The starting design was a helical minibinder of 92 residues, set against an IPT/TIG domain of human Plexin-A3. All structures and binding outcomes described here were predicted by a model, and none was measured experimentally.

Target sequence: PTFDQVSPSRGPASGGTRLTISGSSLDAGSRVTVTVRDSECQFVRRDAKAIVCISPLSTLGPSQAPITLAIDRANISSPGLIYTYT

Starting binder: HSEILSKKEYIEFMAEKGRQMLAAAEAGDEKAAWAVADELDEKMNTPDLPASVQRLRRKFMIKVLPNMGKMFNSGEPGEEIIQEAIEEVANA

Modelled complex:
């Protein structure tokens, strides 16, 4: 599985934004976890092309946060994808 | 004055859209349900929301959308939790 884009790429530091993470083979495995910096992006739905989740509260306030993806507790190599909290 | 009306307007909007999403989900109309979520995003994805509305929005979204996803993608029940989220925002 791979991922390469997040839309939107920016949103309020208070969280609550529906994020779509695009890629390939994103329906693989049994469990998927999306993390924005250190907080879980609440899972909504996924298919082979995308994972949708809800942005968490930013504990640092406005900041740039890396997005990480784990499938079955194994981290997927990140392309350096950044979500900007405003 | 205008702050009070703005918070109340956002609360009423979220509750109404929650009810619309629930009704669409109960009717099995997945396309309609996600279209209502798009309407929410269009209105609420702005930095200009009052701070209390921002916190309320996050709590609302993390209850409603995951449970709608479970209903459509996994066949799991989610109606009661969505109803609770609607009531919580309406009483905020």

On binder helix 2, D38 and D41 formed salt bridges with target R18, while W34 lay against target V44 and R45. On helix 3, Q54, R57 and R58 hydrogen-bonded to the target's S14–G16 segment. Further along, binder M61, I62, L65 and P66 covered a strand surface comprising target Q42, V44 and I54.

## Step 1: R57E

Binder R57, which hydrogen-bonded to the backbone of target G16, became glutamate. The variant was predicted to bind far more weakly, and the starting design remained the incumbent, the best design so far. The model could not place the variant reliably. Arginine can donate hydrogen bonds to a backbone carbonyl and glutamate cannot, so an anchor was probably lost.

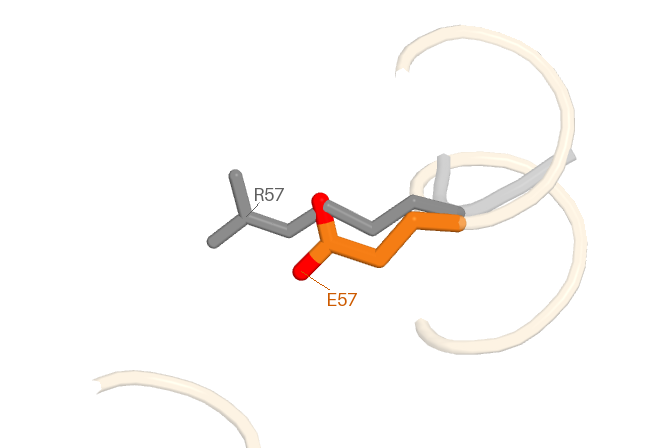
R57E, with the old binder laid onto the new pose, the old side chain gray and the new orange; target residues, blue in close-ups, are too distant to appear. Dashes in these pictures mark polar contacts in a single prediction; the text follows the consensus of the predictions, so the two can differ.

## Step 2: D41H and M61Q

These mutations replaced binder D41, salt-bridged to target R18, and M61, which rested on target I54. Binding became much less likely, by the model. H41 touched target P8 and R18 without a salt bridge, and Q61 hydrogen-bonded to the target G16 backbone. The missing charge pair was a plausible cause, although neither mutation was tested alone.

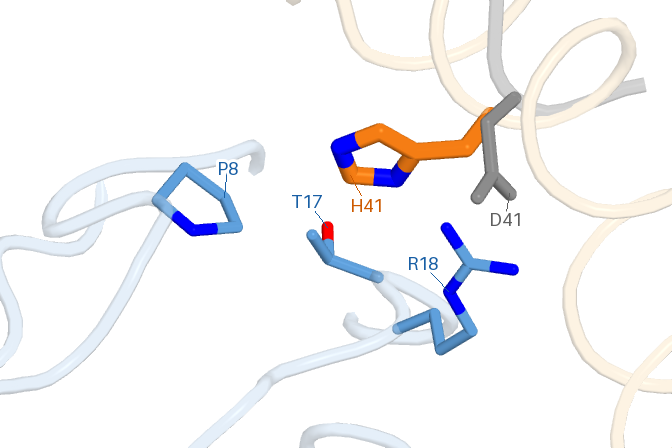
D41H beside target P8, T17 and R18.

## Step 3: N73L

Leucine replaced binder N73, which only grazed target V44 and R45. Predicted binding was essentially unchanged, and the incumbent stayed. L73 found no lasting contact, suggesting that it lay too far out to bury its nonpolar surface.

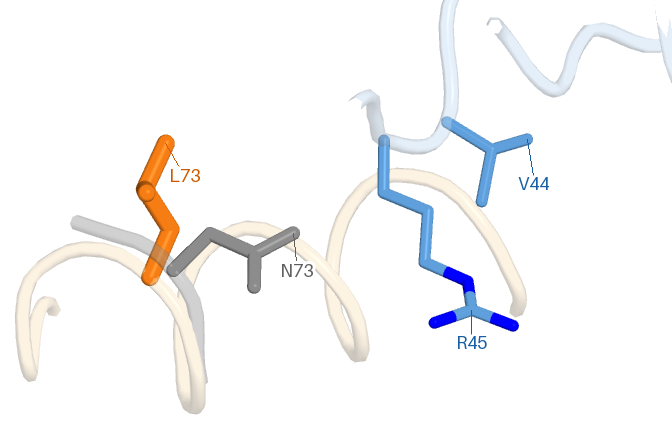
N73L near target V44 and R45.

## Step 4: E39Q

Binder E39, on helix 2 without a stable target partner, became glutamine. The model rated binding about equally likely, and the mutation was not kept. Q39 also stayed clear of the target. A salt bridge appeared between binder E30 and target R45, with no evident net benefit.

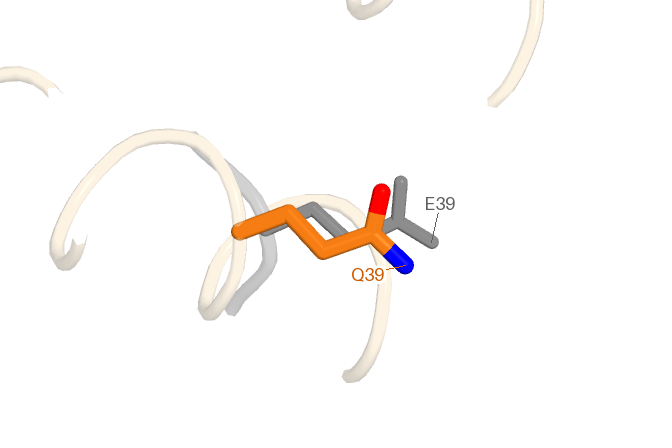
E39Q, with no target residue near enough to draw.

## Step 5: P66T

Threonine replaced binder P66, which sat against target Q42 and V44. This design was predicted to bind more tightly and became the incumbent. T66 retained only the Q42 contact, so the contacts did not explain the gain. Removing proline, which lacks a backbone NH, may have eased the geometry of helix 3.

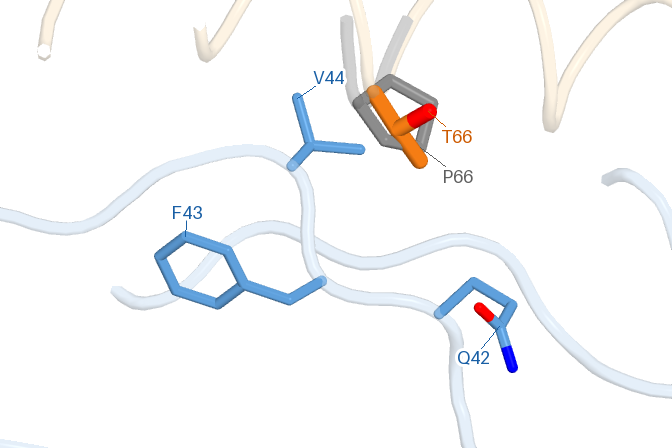
P66T with target Q42, F43 and V44.

## Step 6: L65I and N73D

Binder L65, touching target R18, V44 and I54, became isoleucine, and the peripheral N73 became aspartate. Predicted binding held level, and neither mutation was carried forward. D73 formed a salt bridge with target R45, but I65 lost target R18 and binder W34 lost target V44. The new charge pair may have offset poorer packing.

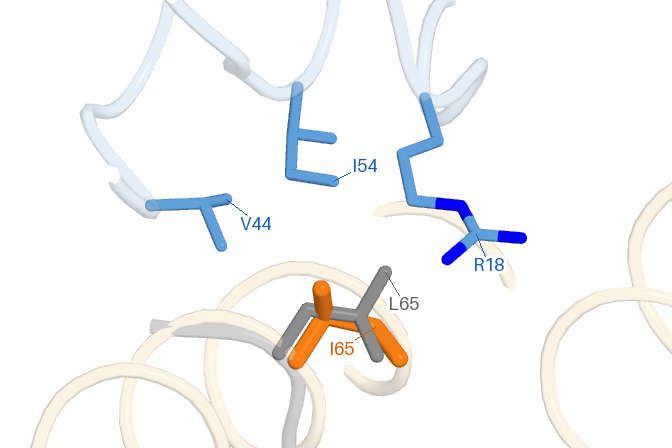
L65I facing target R18, V44 and I54.

## Step 7: Q54H and T66P

Histidine replaced binder Q54, next to target S14, while T66, against target Q42, reverted to proline. By the model, this variant was about as likely to bind as the incumbent, which was retained. H54 met target P12, and P66 touched target Q42, V44 and I54. Since threonine had been preferred at position 66, histidine may have compensated for the reversion.

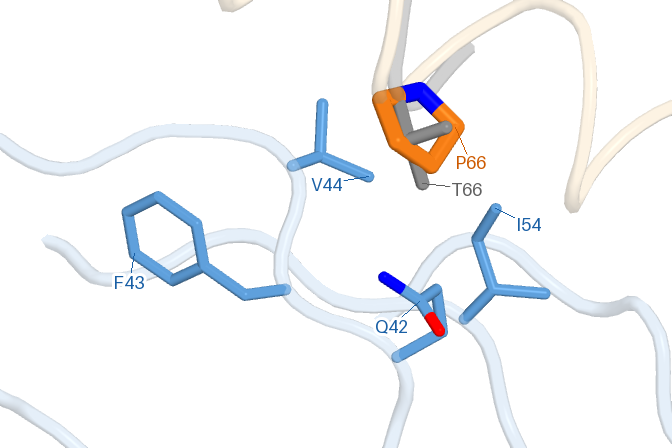
T66P with target Q42, F43, V44 and I54.

## Step 8: T46S, R57Y and N73R

This step altered binder R57, bonded to the target G16 backbone, along with loop residue T46, which brushed target P12, and N73, at the edge of target V44 and R45. Much weaker binding was predicted, and no dependable arrangement of the complex emerged. The result echoed step 1 and pointed to the loss of R57, though the other mutations could have contributed.

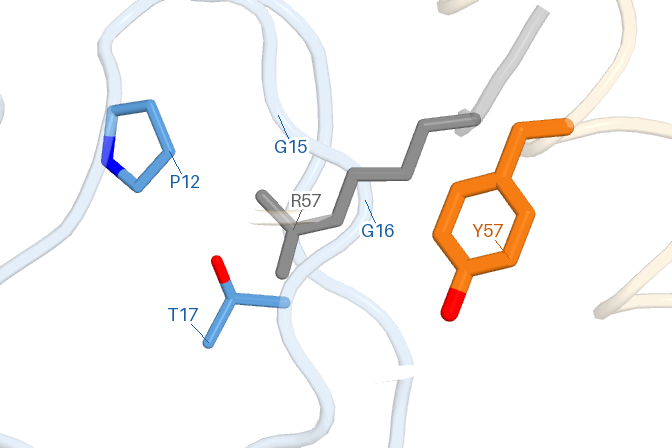
R57Y near target P12, G15, G16 and T17.

## Step 9: A37Y

Binder A37, a small helix 2 residue scarcely reaching target R18, became tyrosine. The model judged the variant far less likely to bind. Y37 lay against R18 and hydrogen-bonded to its backbone, but binder D41 lost its salt bridge and W34 left target V44 and R45. The bulky ring apparently displaced interactions worth more than those it added.

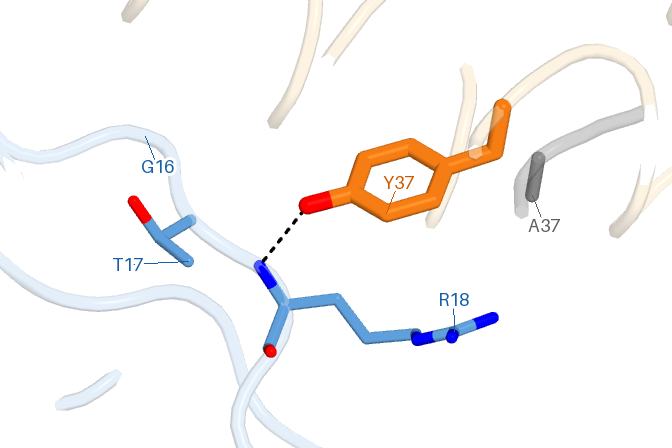
A37Y beside target G16, T17 and R18.

## Step 10: W34Q, D41E and G69W

Before these mutations, binder W34 covered target V44 and R45, D41 paired with target R18, and G69 lightly touched V44. The triple mutant was predicted to bind far more weakly, and its placement was too uncertain to assign contacts. Loss of the ring at position 34, a longer acid at 41 or crowding at 69 could each have been responsible.

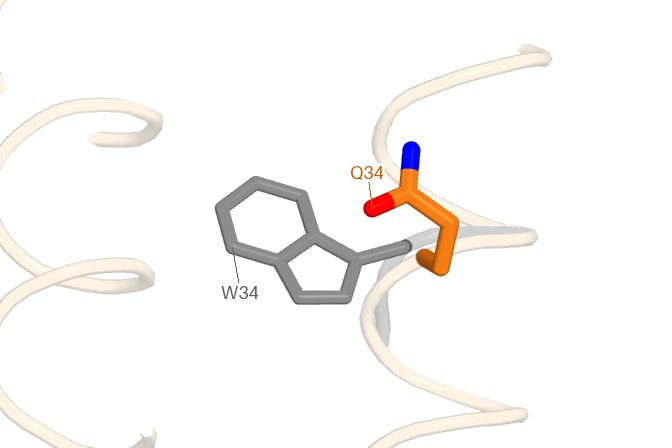
W34Q, with the old binder laid onto the new pose and no target residue in drawing range.

## Step 11: I62S

Serine replaced binder I62, which was seated on target Q42 and I54. The modelled likelihood of binding fell sharply. S62 hardly reached either residue, suggesting that this patch needed the nonpolar bulk that isoleucine had supplied.

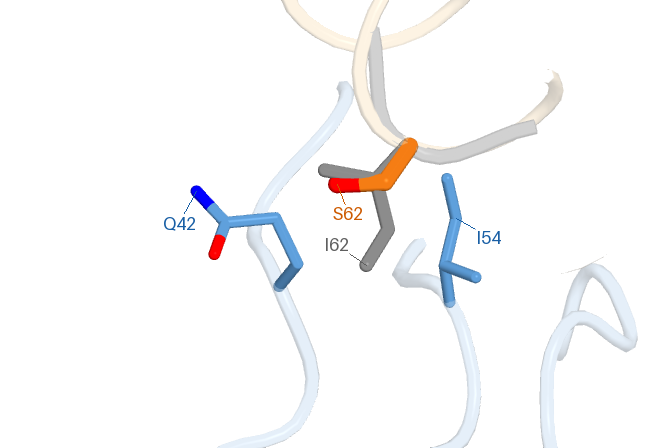
I62S opposite target Q42 and I54.

## Step 12: W34E, L65Y and T66L

The mutations removed binder W34 from target V44 and R45, L65 from target R18, V44 and I54, and T66 from target Q42. Binding was predicted to be much weaker, so the P66T design remained the incumbent. E34 formed a salt bridge with R18, Y65 contacted R18 and I54, and L66 only skimmed target Q42 and F43. Uncovering V44 may have been costly, but no single mutation could be blamed.

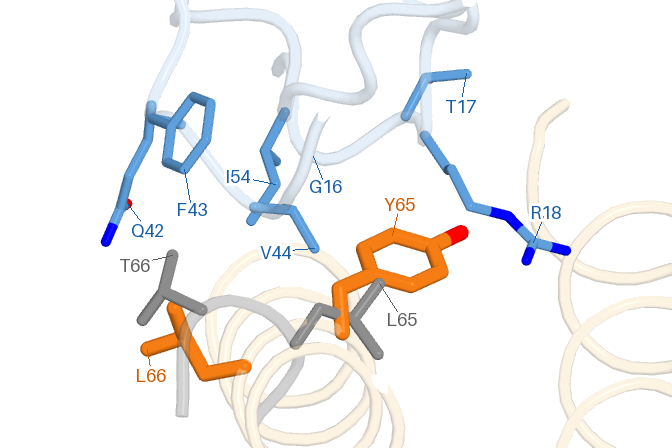
L65Y and T66L with target G16, T17, R18, Q42, F43, V44 and I54.

## Step 13: Q54H and L65Y

Binder Q54, against target S14, became histidine, and L65, on target R18, V44 and I54, became tyrosine. Tighter binding was predicted, and both mutations joined P66T in the incumbent. H54 hydrogen-bonded to S14, and Y65 lay on R18 and I54. Binder W34 also gained contact with R18, and R57 bonded to the target G15 backbone. The richer bonding around the target loop may have helped, although credit could not be divided. Tyrosine was evidently tolerated with W34 and T66 in place.

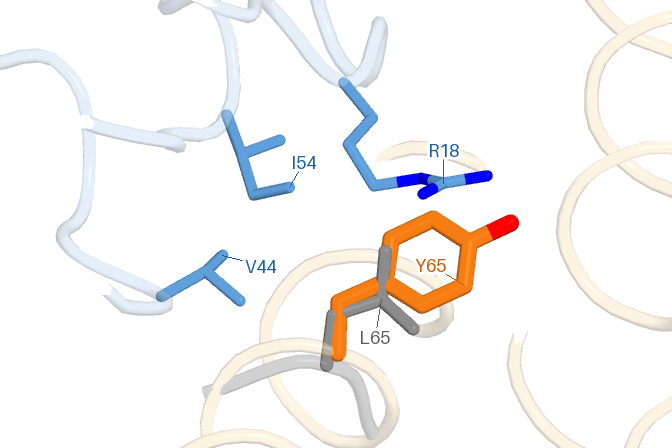
L65Y against target R18, V44 and I54.

## Step 14: I4L, M61T and E84Q

Binder M61 by now made only glancing contact with target G16 and I54, while I4, in a loop, and E84, on helix 4, had no regular target partners. With all three mutated, the design was more likely to bind, by the model, and became the incumbent. T61 hydrogen-bonded to the G16 backbone, whereas L4 and Q84 stayed off the interface. Binder N45, P47 and H54 gained contacts with target R10, T86 and P12, respectively, and R57 lost its bond to target G15.

T61 was the likeliest contributor, though it was not isolated. Glutamine had also bonded to G16 in step 2, so that bond alone did not guarantee a gain.

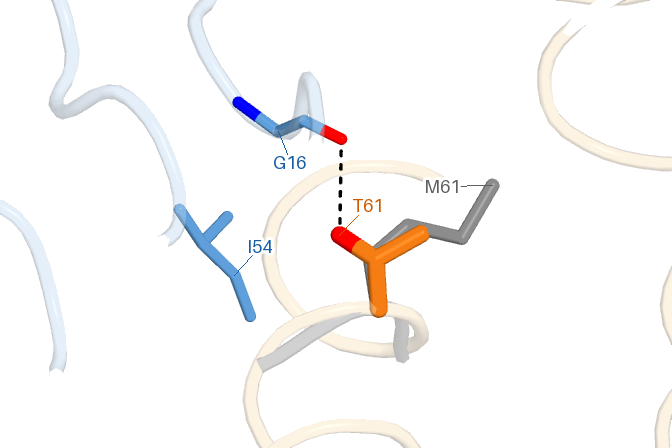
M61T beside target G16 and I54.

## The final design and the target's preferences

The step 14 design was the best overall, carrying I4L, Q54H, M61T, L65Y, P66T and E84Q. It was predicted to bind far more tightly than the start, with a confidently modelled interface.

Final binder: HSELLSKKEYIEFMAEKGRQMLAAAEAGDEKAAWAVADELDEKMNTPDLPASVHRLRRKFTIKVYTNMGKMFNSGEPGEEIIQQAIEEVANA

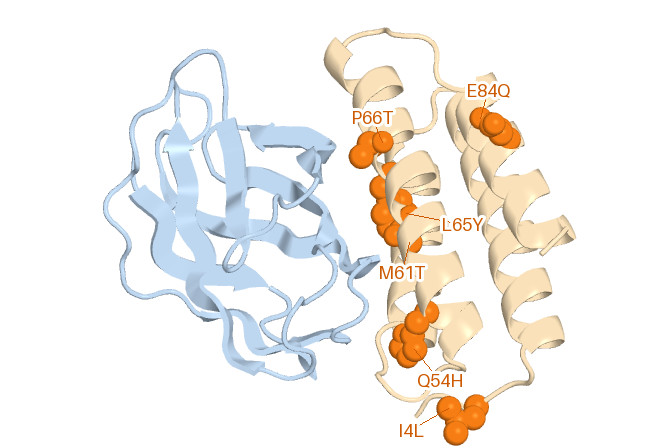
The final complex, with the target pale blue, the binder pale orange and side chains differing from the start as orange spheres.

The predictions favored a binder that engaged three parts of the target. Around target R18, they favored acidic side chains at binder positions 38 and 41. Along the target's S14–G16 segment, they favored hydrogen-bonding partners, namely binder H54, R57, R58 and T61. Over target Q42, V44, R45 and I54, they favored substantial nonpolar or aromatic side chains, supplied by binder W34, I62 and Y65, with threonine preferred to proline at 66. Single mutations supported R57, I62 and T66 directly, while the other assignments rested on combined mutations or modelled contacts.

The predictions disfavored replacing binder R57, making position 62 small and polar, or putting a bulky ring at 37. Every variant that replaced W34 or D41 also fared much worse, though always alongside other mutations. New contacts brought no predicted benefit when the D41 salt bridge was lost.